Designing a Minibinder for a Helical Patch on a Phosphodiesterase

An oily protein surface offers few hydrogen-bond partners, so a binder must recognise it largely by shape. Which side chains suit such a patch on this phosphodiesterase? No binding measurements enter this account: every structure and every effect is a prediction.

Target sequence: MSSPQLHRFTGHIAGAGTAEGTRLVLGCWTRTPHGPFADVMVEDRDGHRILLAPDRWVADFVSATYTFDEVRLVPVSVSRTGLGRTGQWAVQAGPLEWRFRIGARAPLGHLLRLIPRPISRSLAFAQLSDPIARATMPGVRTLGQAAPGRTEWYAADDLHRLRGSTAIWEGQNLGGMREMLPPPRFGFSSTPRQPSLTAVTSTVRIDSEA

Starting binder, 65 residues: DEREEIKKFVIEFLDYLSERVDPKDPEARRILIALLKHFRNAGLGIAEDVEEIAAKYGLEAELLN

Predicted starting complex, target first:
């Protein structure tokens, strides 16, 4: 009772905009307290926010942290080919077919790899780094209050830029890769403006409610 | 070169964090000192830069031990 519960999710977050205006965010979590899962957050050019989730548990968990206008329970699968600069990820999520190519590690990614994990995963480090994220990356936060009694912070372990992204949404090709502009409004934080793949540990602290 | 760019980025990052740490927050200060010690010893050729940052913000005694 005196100690809050911590839940850690390790995986990757990818984000890219499209020429059509839709912005896409993949959460691909390989290690969680509830097994692996993936989800996709879609904000169309009109600002309509859609969660594509593989089942009710994922939908409920993600919706406790982030805000959507619509939730769709659809099969979600992620496959990878190649490694490094030749790597490509393919995402299928109901009416979404999204492929993106991994580019070079960003300068920030080189720094992130050098930070010891016990330090980078700490709440104190998230508190120290959050003002930097706010000042240099519009819409990006490393720490936030997702809901009453639910605090979430991110420890980024690596960062690669994307060098290409194509998506078909409900049968429509969304066009070439674009920056994440305007930043999506799913929650307290968004992905970097420049399309990227971030290796990340997300920590959620759930305090006991009275 | 890429290695020199990374070194510069690390130095700027450590300086920024050191400037913003609240001296009344002991956990943040502990994390900052651990980072400074780590990067002083990381073999990146920035040990003197780390020591200069520590001196700039009054942290040099904590780095010695």
């Amino acid at each position: 009772m005196s100690s809050p519960q911590l839940h850690r999710f390790t995986g990757h977050i990818a984000g890219a905009g499209t020429a059509e205006g839709t912005r896409l965010v993949l959460g691909c979590w390989t290690r969680t307290p509830h097994g692996p899962f993936a989800d996709v957050m879609v904000e169309d050019r009109d600002g309509h926010r859609i969660l594509l989730a593989p089942d009710r548990w994922v939908a409920d968990f993600v919706s406790a942290t982030y805000t959507f206008d619509e939730v769709r329970l659809v099969p979600v699968s992620v496959s990878r080919t190649g490694l490094g600069r030749t790597g490509q990820w393919a995402v299928q999520a109901g009416p979404l077919e999204w492929r993106f190519r991994i580019g070079a590690r960003a300068p920030l990614g080189h720094l992130l790899r050098l930070i010891p994990r016990p330090i980078s995963r700490s709440l104190a480090f998230a508190q120290l780094s959050d003002p930097i994220a706010r000042a240099t990356m519009p819409g990006v936060r490393t720490l936030g209050q997702a809901a009453p009694g639910r605090t979430e912070w991110y420890a980024a372990d690596d960062l690669h830029r994307l060098r290409g992204s194509t998506a078909i949404w409900e049968g429509q090709n969304l066009g070439g890769m674009r920056e994440m502009l305007p930043p999506p409004r799913f929650g307290f934080s968004s992905t970097p403006r420049q399309p990227s793949l971030t290796a990340v540990t997300s920590t959620v602290r759930i305090d006991s409610e009275a | 070169d890429e290695r020199e760019e990374i070194k510069k980025f690390v130095i700027e990052f450590l300086d920024y964090l050191s400037e913003r740490v609240d001296p009344k927050d002991p956990e943040a200060r502990r994390i900052l000192i651990a980072l400074l010690k780590h990067f002083r010893n990381a073999g990146l050729g920035i040990a003197e830069d780390v020591e200069e940052i520590a001196a700039k913000y009054g942290l040099e005694a904590e780095l010695l031990n």

In the starting model, the binder's first helix lays F9, V10, F13, Y16 and L17 across a target surface that includes L108, L111, F125, L128 and I132. Its second helix brings I31, L35, H38 and F39 against target F125, I119, P116 and L114. Every edit is to the binder, and each candidate is made from and compared with the template, the best design so far.

Candidate 1. What does I31->D, in the second helix, do?

Result: It is expected to hurt. The isoleucine rests against target F125, and with aspartate no reliable binding pose emerges. A carboxylate probably pays to shed its water and gets little back from an aromatic face.

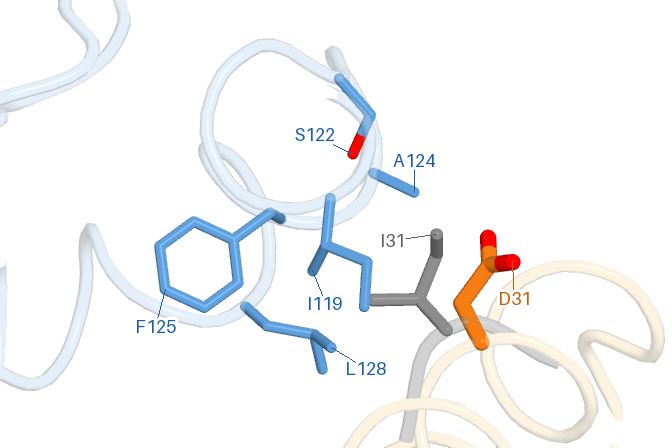
I31->D overlaid on the template's pose near target I119, A124 and F125, with the old side chain gray, the new one orange and target residues blue. These views use one predicted model apiece and draw its polar contacts as dashes; a bond that most other predictions lack is treated as absent in the text.

Candidate 2. How does L35->V, one turn further along, fare?

Result: This edit is expected to hurt. Leucine spans target I119 and F125, whereas the valine version cannot be placed with confidence. Valine is shorter and less suited to helices, and either could matter.

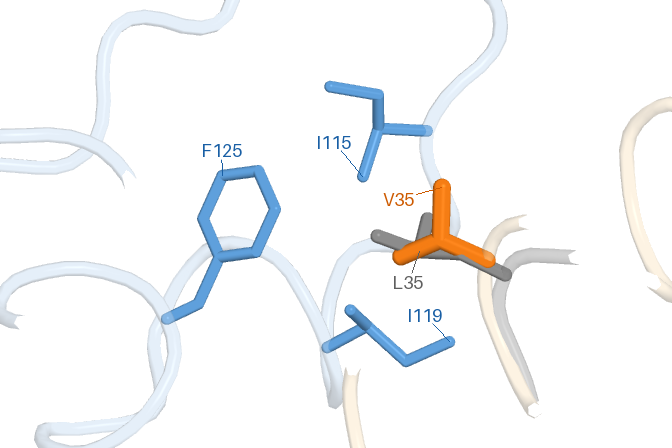
L35->V beside target I115, I119 and F125.

Candidate 3. What follows from combining R20->M, L35->F and F39->D?

Result: The set is expected to hurt, and the pose becomes uncertain. Binder R20 has no lasting contact to lose, but L35 meets target I119 and F125, and F39 covers target L114. Added bulk at 35 and charge at 39 are both plausible causes.

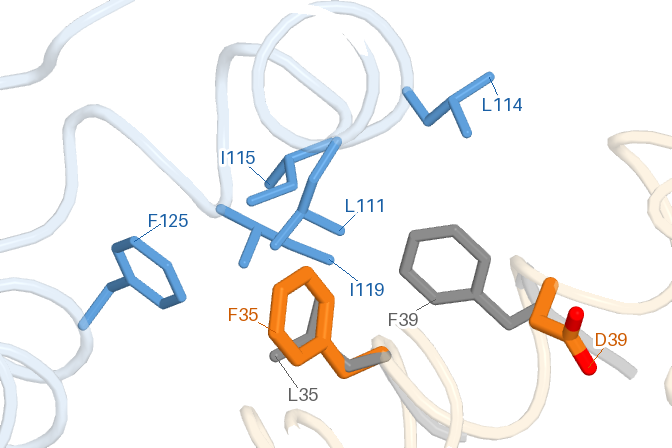
L35->F and F39->D overlaid on the template's pose near target L114, I119 and F125.

Candidate 4. What about A34->M in the second helix?

Result: Methionine is expected to hurt. The alanine only grazes target I119, and the longer side chain leaves no dependable pose. There may be too little room, though the contacts do not settle this.

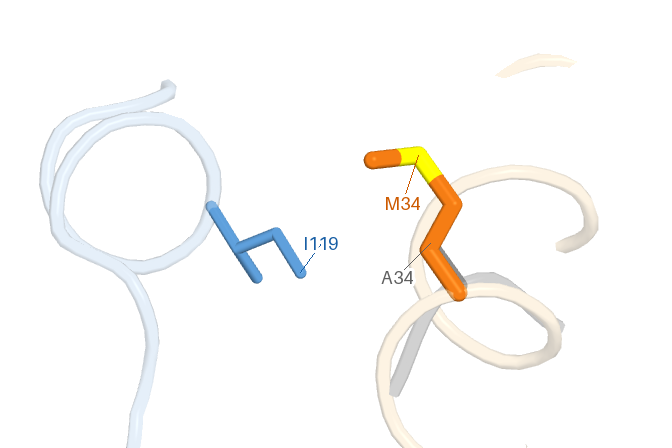
A34->M next to target I119.

Candidate 5. What does L35->F do alone?

Result: It is expected to hurt. Leucine's fit against target I119 and F125 gives way to an uncertain pose. Since valine also fares worse, this position seems to depend on shape as well as oiliness.

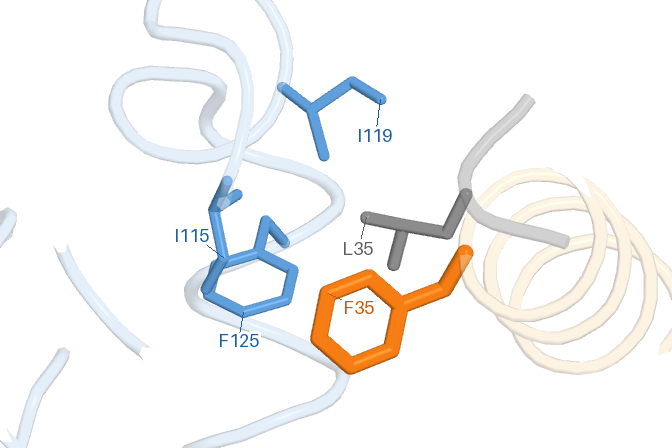
L35->F among target I115, I119 and F125.

Candidate 6. How does the first helix respond to F13->A?

Result: The edit is expected to hurt. The ring reaches target L111, I115, F125 and I132, and with alanine the binder has no clear placement. A lone methyl group probably leaves a hollow in the middle of the interface.

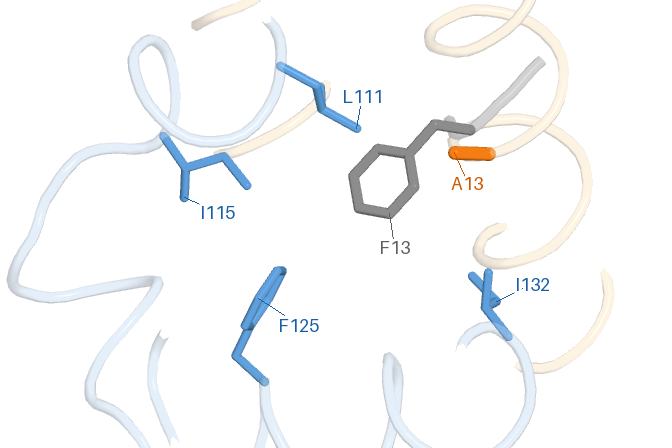
F13->A facing target L111, I115, F125 and I132.

Candidate 7. What is the effect of F9->W, H38->Y, F39->V and L44->M?

Result: Together they are expected to hurt. In the template, F9 lies on target P107, L108 and L111, while H38 touches target P116 and hydrogen-bonds to the L114 backbone. Binder F39 and, faintly, the loop residue L44 also meet L114. The candidate has no trustworthy pose, and no single edit can be blamed.

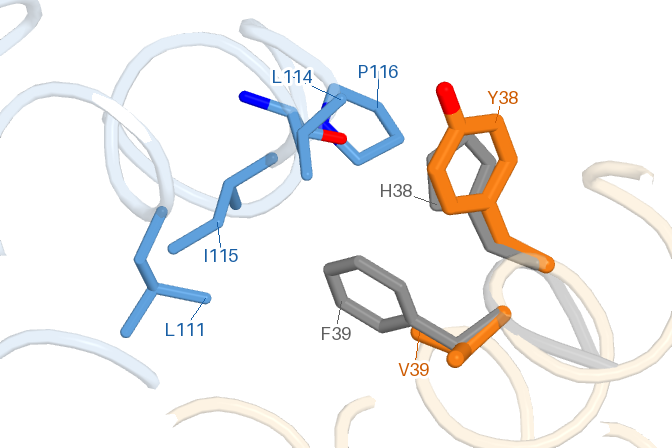
H38->Y and F39->V overlaid on the template's pose near target L114, I115 and P116.

Candidate 8. And F39->W by itself?

Result: Tryptophan is expected to hurt. Phenylalanine sits against target L114, but the larger ring yields no convincing pose, perhaps because it does not fit the same space.

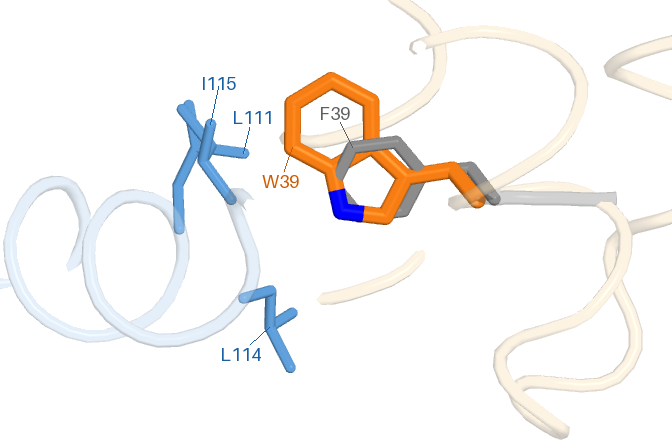
F39->W overlaid on the template's pose near target L111, L114 and I115.

Candidate 9. What comes of A28->Q, early in the second helix?

Result: It is expected to help greatly, and this candidate becomes the template. Alanine only brushes target A124 and L128. Glutamine settles against both and hydrogen-bonds to target Q127. Binder I31 also gains target A124, although L35 loses F125. Glutamine probably suits this edge because its stem covers nonpolar surface while its amide finds a polar partner.

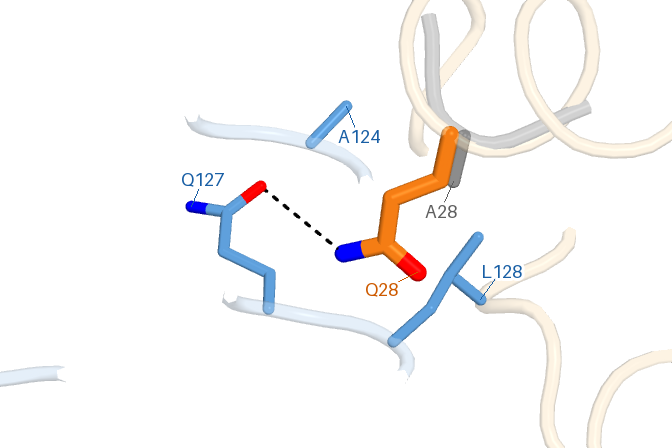
A28->Q with target A124, Q127 and L128.

Candidate 10. How do F9->R, E27->R, L32->F and L35->K fare together?

Result: They are expected to hurt badly, leaving no reliable pose. Binder E27 and L32 only skim target A124 and L128, respectively. The likelier trouble is charge at 9 and 35, where nonpolar side chains cover target P107, L108, L111 and I119, but the edits are not separated.

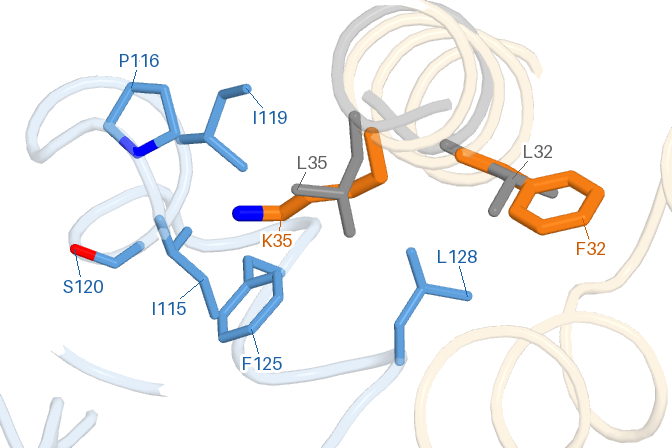
L35->K and L32->F overlaid on the template's pose near target I119, F125 and L128.

Candidate 11. What happens with I31->P?

Result: Proline is expected to hurt severely. Isoleucine now contacts target S122, A124 and F125, and without it the pose is uncertain. Proline lacks the backbone NH that a helix uses and, like aspartate, probably cannot replace this nonpolar cover.

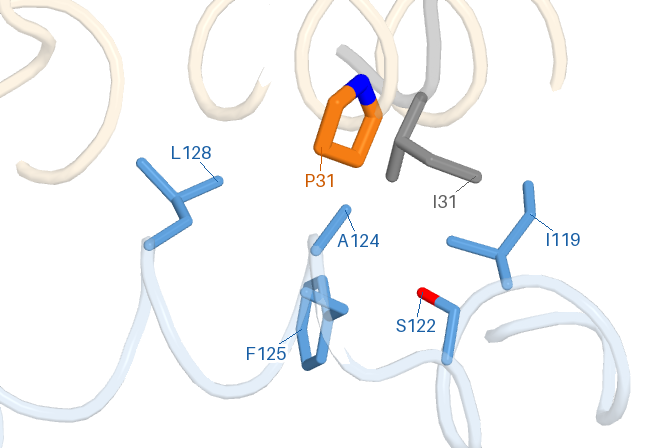
I31->P beside target S122, A124 and F125.

Candidate 12. Where do V10->E, F13->I, L17->A and Q28->V lead?

Result: This group is expected to hurt a great deal, and no firm pose remains. It puts charge where V10 meets target L111, reshapes the central residue 13, shortens L17's reach to target L128 and I132, and removes the amide that bonds to target Q127. Any of these could contribute.

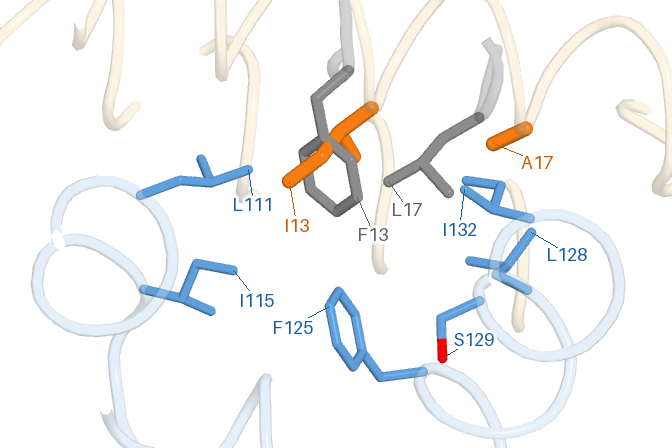
F13->I and L17->A overlaid on the template's pose near target L111, F125, L128 and I132.

Candidate 13. What do F9->M, Y16->M and L17->M do along the first helix?

Result: They are expected to help substantially, giving a new template that also keeps Q28. Binder M17 retains target L128 and I132 and adds F125 and S129. M16 stays on target I132, M9 keeps P107 and L111 but loses L108, and binder R20 gains target P131. Flexible methionines may mould to this uneven surface. The new contacts point to M17, but its share is not isolated.

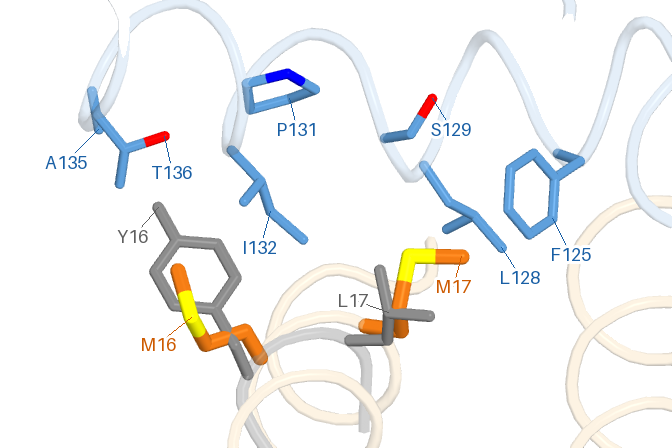
L17->M and Y16->M near target F125, L128, S129 and I132.

Candidate 14. What does V21->A, in the loop after the first helix, change?

Result: It is expected to make little difference, so the template stays. Contact with target L128 fades to a graze, while binder L35 regains target F125. The loop contact seems dispensable, perhaps because binder M17 and Q28 also cover L128.

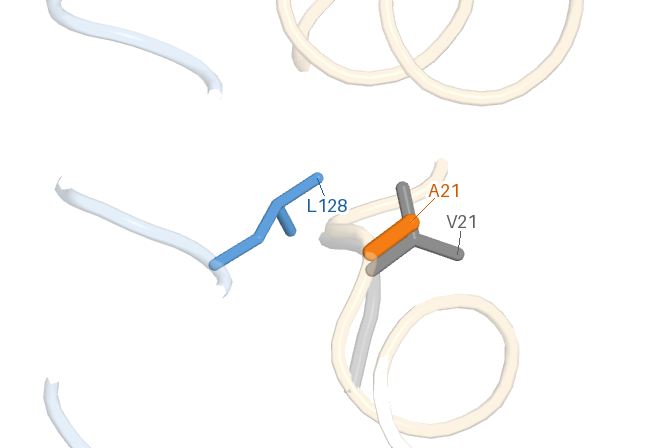
V21->A next to target L128.

Candidate 15. What if V21->A comes with D15->E and D49->A?

Result: The combination is expected to be about neutral and is not kept. A21 again only brushes target L128. Binder positions 15, in the first helix, and 49, in the third, have no lasting target contact before or after, which fits the outcome.

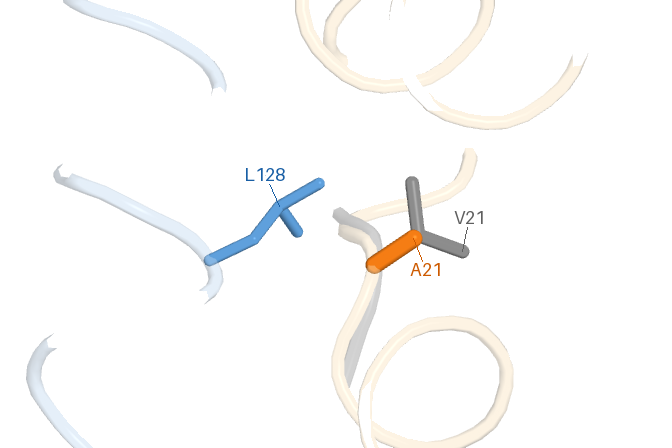
V21->A, as modelled in this combination, beside target L128.

Candidate 16. How does the set E2->M, F13->L, R20->V and D49->A compare?

Result: It is expected to help, and it becomes the template. M2 lies against target H110, which glutamate by now only grazes. L13 keeps target L111 but gives up I115 and F125, V20 trades target P131 for a faint touch on L128, and A49 makes no lasting contact. Elsewhere, binder E5 gains target P107, Q28 nestles against Q127, and L35 recovers F125, while A34 loses I119. Leucine may let the helices seat differently while filling space that alanine cannot, but no edit can take the credit alone.

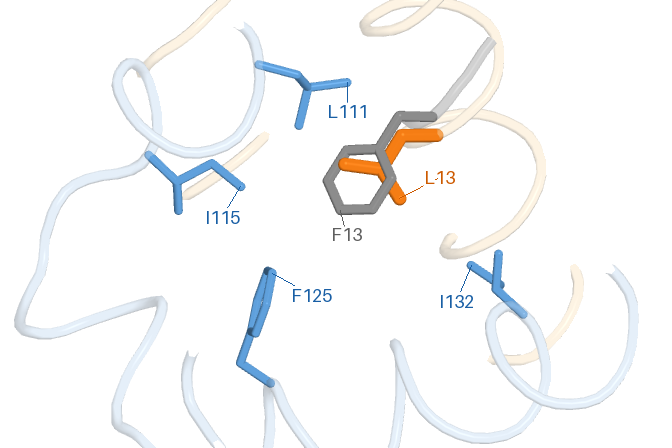
F13->L facing target L111, I115, F125 and I132.

Candidate 17. What is the outcome of V10->L, L13->F and F39->P?

Result: These edits are expected to hurt. L10 still meets target L111, and F13 extends to I115, F125 and I132. However, P39 loses phenylalanine's hold on target L114 and I115, binder E5 loses P107, and M9 loses L108, a contact it has in the template. Proline may disturb the second helix, though its effect is not isolated. A wider reach at one position need not improve the whole design.

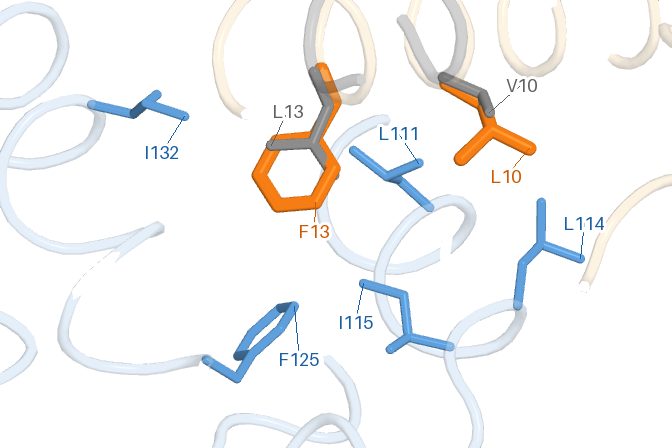
L13->F and V10->L near target L111, I115, F125 and I132.

The best design overall is candidate 16, which carries E2->M, F9->M, F13->L, Y16->M, L17->M, R20->V, A28->Q and D49->A. It is predicted to be far better than the start, with a confidently modelled interface.

Final sequence: DMREEIKKMVIELLDMMSEVVDPKDPEQRRILIALLKHFRNAGLGIAEAVEEIAAKYGLEAELLN

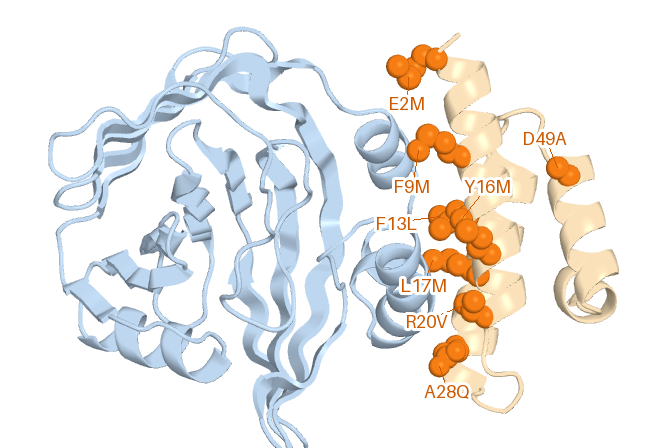
The final complex, with the target pale blue, the binder pale orange and side chains that differ from the start as orange spheres.

For this target, the predictions favor a continuous nonpolar face with a polar link at its edge. Glutamine at binder position 28, bonding to target Q127, is the clearest single gain. On the second helix they favor I31 and L35 against target I119 and F125, a small residue at 34, and phenylalanine at 39 against target L114 and I115. Binder H38 supplies a hydrogen bond to the L114 backbone, though it is never varied alone.

On the first helix, they favor methionines at 9, 16 and 17 as a group, covering target P107, L111, F125, L128 and I132. Position 13 appears to need a substantial nonpolar side chain, with leucine in the best design alongside M2 on target H110. Positions 15, 21 and 49 tolerate the edits tried. The predictions argue against charge on the nonpolar face, proline in the second helix, alanine at 13, resizing L35, and extra bulk at 34 or 39.